# Fitting an antibody to a helical face of a DUF6415 protein

How can a binder cover exposed hydrophobic side chains when charged groups lie all around them? That was the problem posed by a largely helical site on a DUF6415 family natural product biosynthesis protein, where tryptophans and leucines sat among arginines, aspartates and glutamates. All structures and changes in binding described here were predicted, and none was measured.

Target: MDTPLGPEVLVGLLAKMHSWQPFDGDALLDDVAAALDDVAPEAEDIGELTARLSRHLVQLVHIAAAVQAERPDECIARLLAWARPLADAELPADRRESVGHVRRIGWAVDGLLERLVETRSLRAAA

Starting antibody Fv: VH: QVQLVQSGAEVKKPGASVKVSCKAFGYTFLLSHIHWVRQAPGQGLEWVGWIYDYSGVTNYAQKFQGRVTMTRDTSISTAYMELSRLRSDDTAVYYCARANPGYQEFDIWGQGTMVTVSS VL: DIQMTQSPSSVSASVGDRVTIACRASESVNGWFNWYQQRPGKAPQLLIYAASLLQSGVPSRFSGSGSGTDFTLTINSLQPEDFATYYCQQVWDLPFTFGGGTKLEIK

Modelled complex:
Amino acid sequence: MDTPLGPEVLVGLLAKMHSWQPFDGDALLDDVAAALDDVAPEAEDIGELTARLSRHLVQLVHIAAAVQAERPDECIARLLAWARPLADAELPADRRESVGHVRRIGWAVDGLLERLVETRSLRAAA
Amino acid sequence: QVQLVQSGAEVKKPGASVKVSCKAFGYTFLLSHIHWVRQAPGQGLEWVGWIYDYSGVTNYAQKFQGRVTMTRDTSISTAYMELSRLRSDDTAVYYCARANPGYQEFDIWGQGTMVTVSS
Amino acid sequence: DIQMTQSPSSVSASVGDRVTIACRASESVNGWFNWYQQRPGKAPQLLIYAASLLQSGVPSRFSGSGSGTDFTLTINSLQPEDFATYYCQQVWDLPFTFGGGTKLEIK
């Protein structure tokens, strides 16, 4: 029931990204900025933002795991350990907790993106 | 290599404003989170607020709301903190620090800027 | 706001001693927790992040442990350069908050 994405699925997702479309870092960073805004997202908006950020996070986790299998990096390993529980967690029902949750997803997305860019493991959007 | 260099010490009178700069070297400024922390003489660390360099979004501690403004100029990799309507209890060393995305650890600190507010 | 309570506020110790500093958060911070060292007249420096991970360049005599609300910093075999003030910090929720500090003095 709680089986995470396996190595074969992760490799397949990475191959699609390399052969299909470049990664759109600007869209991802705009969603991160929205999560980190001083004015918290409205209650009706927070669910949609969380869904987009979780999708970004899952995507980056898959890329980072594939990169880790080829070229291990201690920083990425630690970020993955931090990011996986966030990717699996449900949005808390409490509004304050939900704002904190989406911000932590935003920080995790930003951290994985930064490290993958530093190690030249992503193709930028054209 | 990676460092933050702050502007020099300031002496101000009550009611004035101060603007402290924090220039970044040796890393990609776009992805950084700059936090400001102050320390009154003989006291502990107090978080003032932060700015996300990519977008310019800010968050301030409640006690500084309405008196602090944080900005950045990405073309020169510099963050700023301006504190207005200064009081004597604003006398402190003001630090900028980089928080790594992800864990939010403050791994690089500026050298600090002493701001003295006296009559 | 999440309040961070450090203890003790000060401690006297000798070179070679083992020292433990405690920090308690008013609510769970789920390992989003850092330790800093500040020498007199200097900016703080990161020692430990994510509760237990040593920052690059930090000697192995430093260790962090804890989860949830209760965290400790341990310094084994104190050296002269370890006499400083130590601060804990939570980064679970804004505003990020620091403990009141623990001053470690030479006996």

Antibody residues carry HC (heavy chain) or LC (light chain) and are numbered sequentially along each chain. Residues without either label belong to the target. Each mutant was made from, and compared with, the incumbent, the best design so far.

## The patch around R78 and W82

The first swap, HC Y103->F, removed the hydroxyl from a CDR-H3 tyrosine that lay against W82. The calculation favored this mutant, and it became the incumbent. The phenylalanine touched both R78 and W82, although LC Y49 lost its hydrogen bond to R78. This patch probably suited a plain aromatic ring better than one with a polar tip.

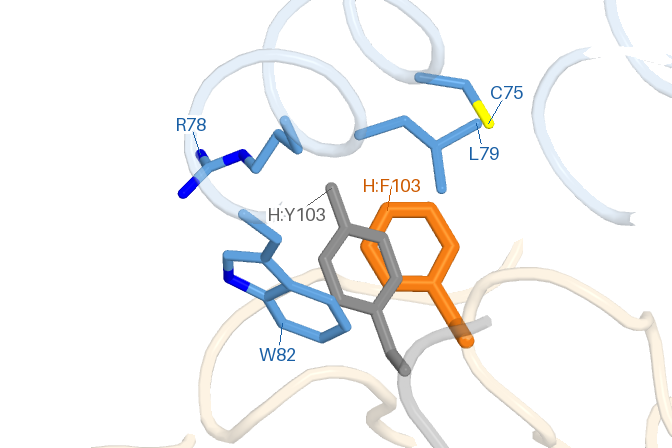
HC Y103->F near R78 and W82, with the old side chain gray, the new one orange and target residues blue. Here and below, any dashes link polar atoms that lie close in one sampled model; only those that persist from model to model count as bonds in the text.

LC L53->V shortened a CDR-L2 leucine that rested on R78. The calculation was indifferent, so the incumbent stayed. Valine still reached R78, suggesting that either aliphatic side chain could supply the contact.

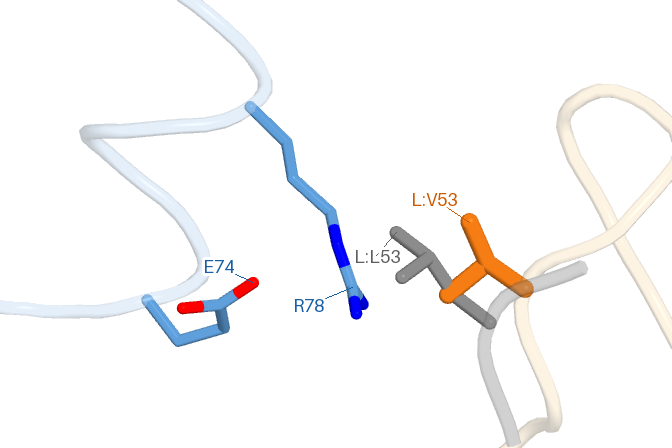
LC L53->V beside E74 and R78.

## The surface around L36, D38 and W107

In CDR-H1, HC H33->L replaced a histidine that was hydrogen-bonded to D110. This mutant was strongly favored and took over as incumbent. Leucine gave up that bond and settled against L36, while HC W50 gained contacts with R103 and W107, and LC Y49 recovered its bond to R78. Better hydrophobic packing apparently outweighed the lost polar interaction.

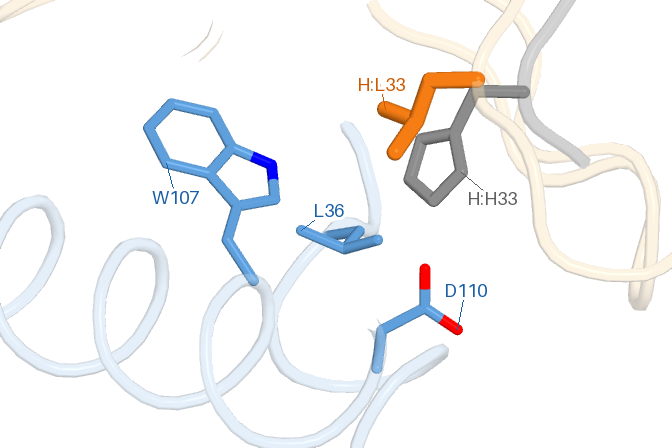
HC H33->L among L36, W107 and D110.

HC Q104->W + LC F96->Y enlarged a residue in each chain's CDR3, both of which touched W107. The pair was heavily disfavored by the calculation and was dropped. No reliable binding pose emerged, so there were no new contacts to interpret. Crowding around W107 was plausible, but neither swap could be blamed individually.

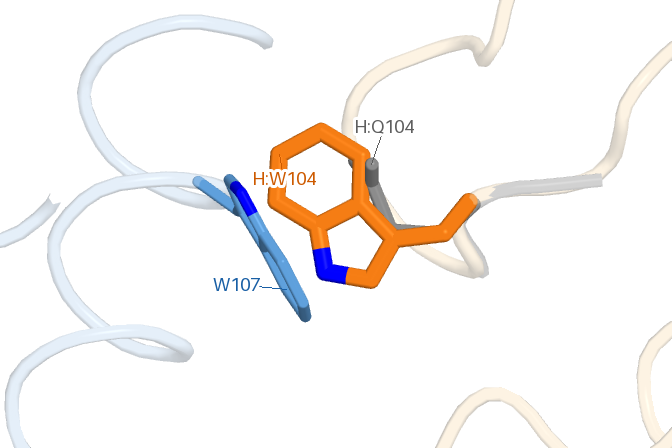
HC Q104->W beside W107, with the mutant laid onto the incumbent's pose.

HC N59->R put a positive charge in CDR-H2, where asparagine had contacted D38. The calculation strongly disfavored it, and asparagine remained. The arginine formed a salt bridge with D38 but also came close to the target's R103. Repulsion, or the added bulk, may have cost more than the bridge returned.

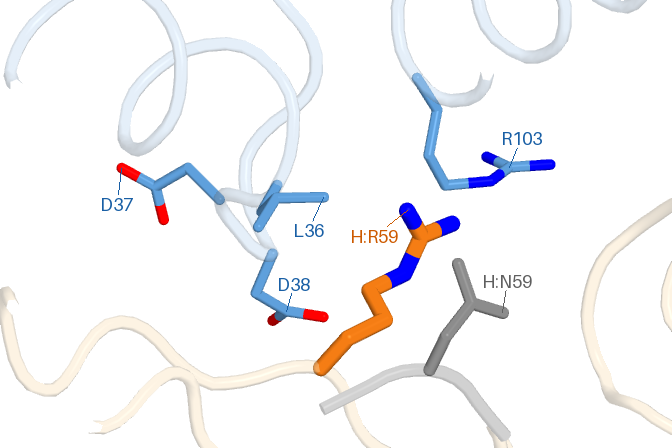
HC N59->R near D37, D38 and R103.

## CDR-H3 and CDR-H2 against the target

HC A99->F added a ring at a CDR-H3 position that had no consistent target contact. The mutant was disfavored and set aside. Phenylalanine reached W107, as did HC P101, and HC F103 picked up C75. These added contacts did not explain the result, though a large ring might have strained the base of the loop.

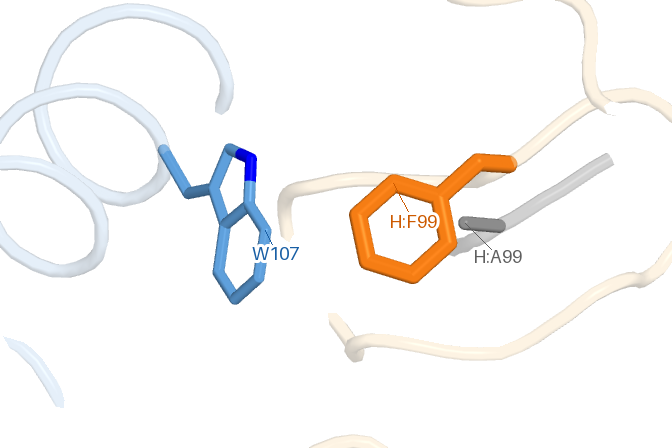
HC A99->F next to W107.

Farther along that loop, HC P101->G removed a proline that leaned on E114. Neither favored nor disfavored, this mutant left the incumbent in place. Glycine only grazed L79 and G111, while HC L31 gained a contact with V117. The proline ring therefore seemed dispensable.

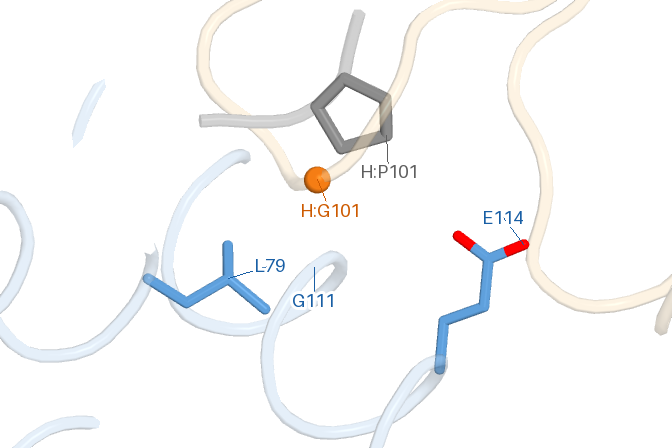
HC P101->G with L79, G111 and E114.

HC F103->R exchanged the ring lying on W82 for a long, charged side chain. It was strongly disfavored, and phenylalanine was retained. The arginine touched L79 and W82 but approached the like charge of R78. Elsewhere, LC Y49 and LC A50 gained packing, but HC L33 left L36, and the target's R103 lost both its contact with HC W50 and a salt bridge to LC D93. Repulsion near R78 may have unsettled the wider interface.

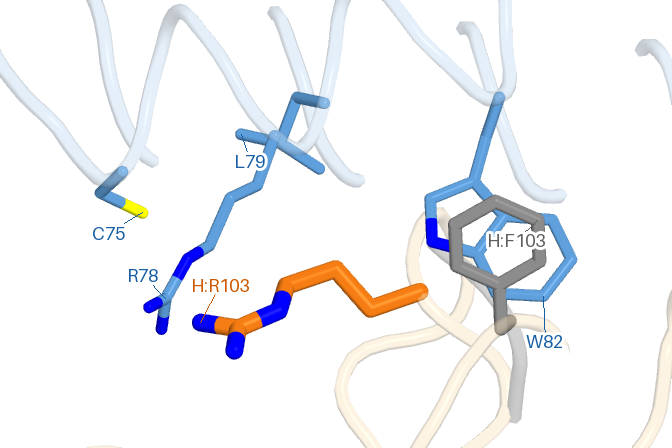
HC F103->R facing R78, L79 and W82.

Back in CDR-H2, HC N59->D turned the amide touching D38 into a carboxylate. The calculation disfavored this mutant by a wide margin, and the incumbent stood. No dependable pose was obtained, so repulsion from D37 and D38 was only a conjecture. With both charges faring badly, a neutral residue appeared better suited to these mixed acidic and basic surroundings.

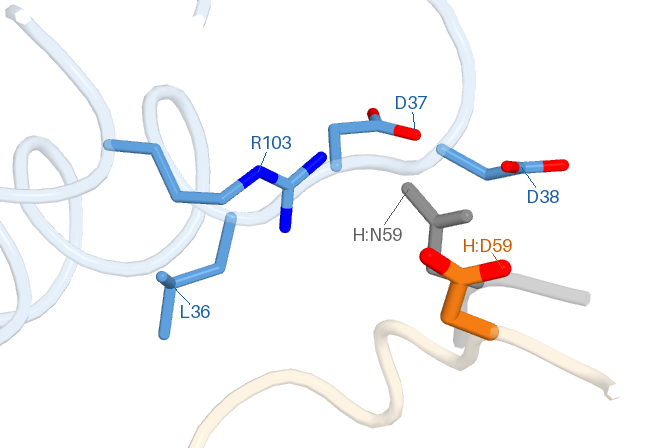
HC N59->D near D37, D38 and R103, superimposed on the incumbent's pose.

## Along the helix from D110 to E118

HC T28->I + HC E105->A altered a CDR-H1 threonine that just brushed E114 and a CDR-H3 glutamate with no persistent target contact. Favored by the calculation, the double mutant became the incumbent. Isoleucine lay against V117 and E118, while alanine made no lasting contact. HC G102 and LC L54 gained backbone hydrogen bonds to W82 and R78, respectively, and LC A50 met W82. The benefit could have come from the new packing, the removal of a charge, or both.

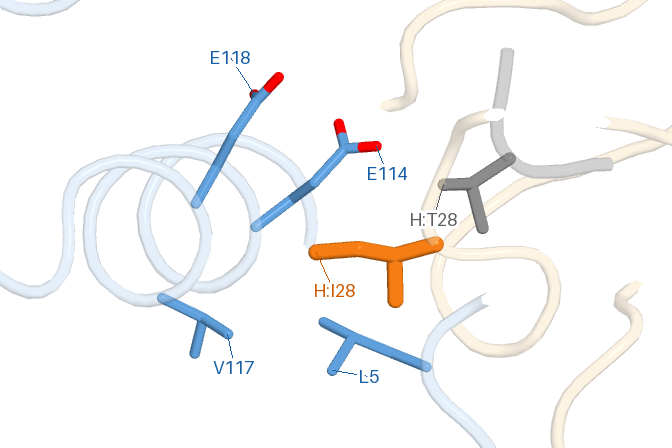
HC T28->I beside E114, V117 and E118.

HC Y52->K + HC P101->L changed two well-connected residues. The CDR-H2 tyrosine had covered V32, A33, L36 and D110, with a hydrogen bond to D110, and the proline had touched D110, G111 and E114. The calculation disfavored the combination, which was not kept. Lysine made only a salt bridge to D110, and leucine contacted L79, E114 and R115. HC I28 lost E118, HC L33 lost L36, and HC G102 lost its bond to W82. Giving up the tyrosine's broad packing was a likely cost, though the swaps were not tested separately.

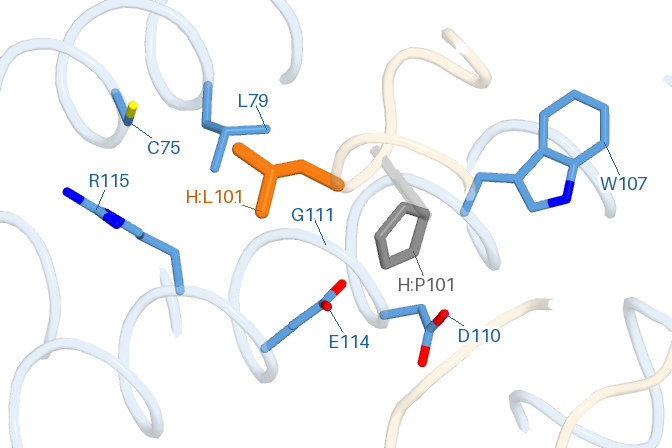
HC P101->L among L79, D110, G111, E114 and R115.

HC P101->R + LC V91->K placed positive charges at that same proline and at a CDR-L3 valine that skimmed W107. The mutant was disfavored, leaving the incumbent unchanged. Arginine touched L79 and G111 and formed a salt bridge with E118, but it sat near R115. Lysine hardly reached W107. Repulsion from R115 or a poorly solvated lysine could each have contributed.

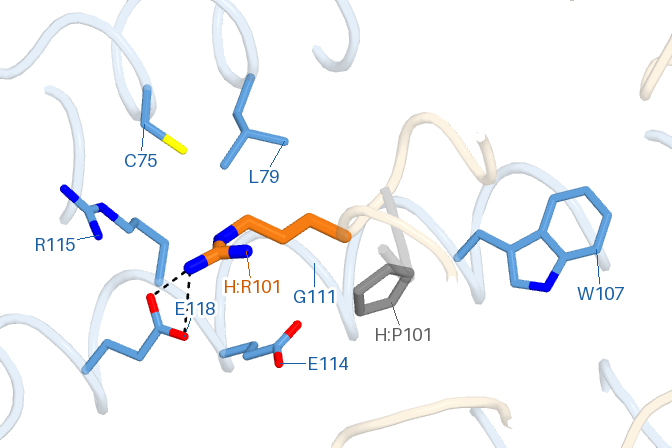
HC P101->R near L79, G111, R115 and E118.

## CDR-H1 against L36

HC L33->I moved the branch point of the side chain resting on L36. The calculation showed no real preference, so leucine stayed. Isoleucine preserved the contact, and LC W32 gained one with L86. A hydrophobic group of this size seemed to matter more than its exact shape.

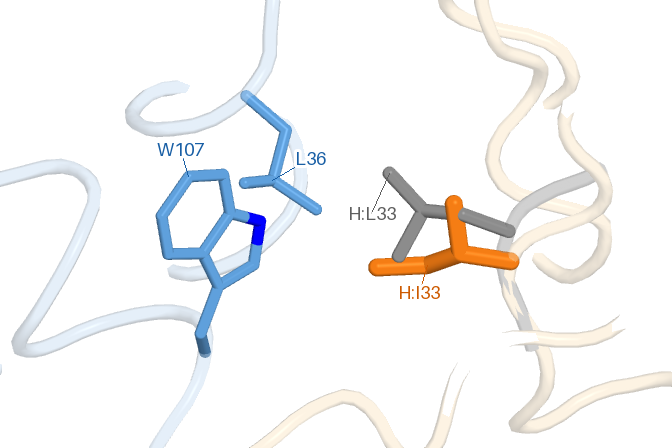
HC L33->I with L36 and W107.

HC L33->W + HC F103->V enlarged the residue on L36 and shrank the one now spanning R78, L79 and W82. This pair was strongly disfavored and discarded. Tryptophan touched V32, L36, W107 and D110, whereas valine kept only W82. HC W50 lost R103, and HC V57 lost A33. The tryptophan may have displaced its neighbors, or the valine may have covered too little, and the two effects could not be separated.

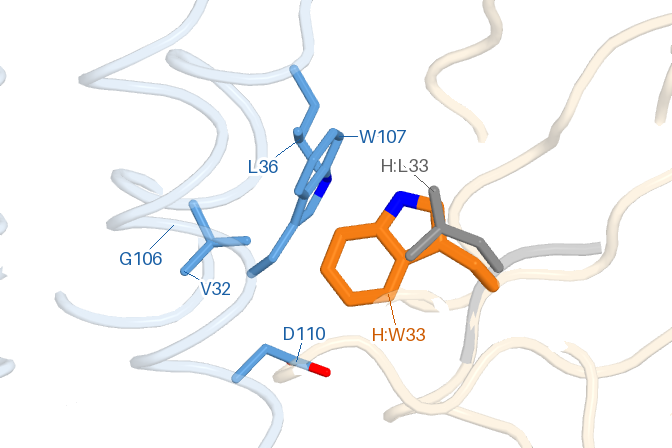
HC L33->W among V32, L36, W107 and D110.

## The interface as a whole

The best design carried HC T28->I + HC H33->L + HC Y103->F + HC E105->A. The calculation strongly favored it over the start and predicted its interface with confidence.

Final design: VH: QVQLVQSGAEVKKPGASVKVSCKAFGYIFLLSLIHWVRQAPGQGLEWVGWIYDYSGVTNYAQKFQGRVTMTRDTSISTAYMELSRLRSDDTAVYYCARANPGFQAFDIWGQGTMVTVSS VL: DIQMTQSPSSVSASVGDRVTIACRASESVNGWFNWYQQRPGKAPQLLIYAASLLQSGVPSRFSGSGSGTDFTLTINSLQPEDFATYYCQQVWDLPFTFGGGTKLEIK

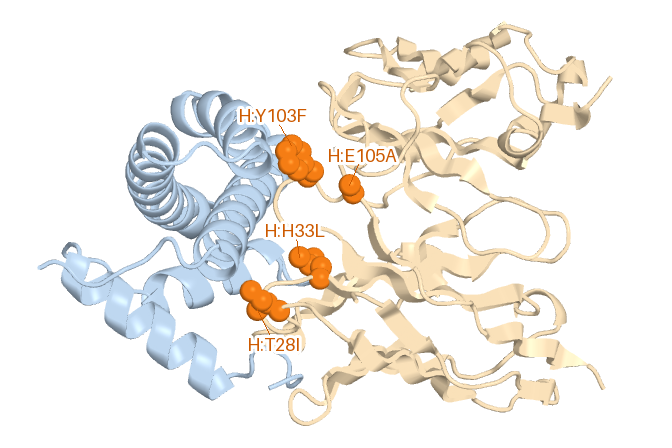
The final complex, with the target pale blue, the binder pale orange and side chains that differ from the start as orange spheres.

The predictions favored a medium-sized aliphatic residue at HC 33 against L36, phenylalanine at HC 103 against R78, L79 and W82, and neutral asparagine at HC 59 beside D38. Isoleucine at HC 28 and alanine at HC 105 were favored as a pair. In the model, the aromatic rings of HC W50 and HC Y52 also covered L36, while HC Q104, LC W32 and LC F96 surrounded W107. LC E27 and LC D93 supplied acidic partners for R96, and LC D93 also paired with R103. Smaller residues were tolerated at HC 101 and LC 53.

The predictions argued against extra bulk around W107, either charge at HC 59, and positive charges near R78, R103 or, less certainly, R115. On this surface, a new salt bridge or additional contacts did not by themselves improve predicted binding.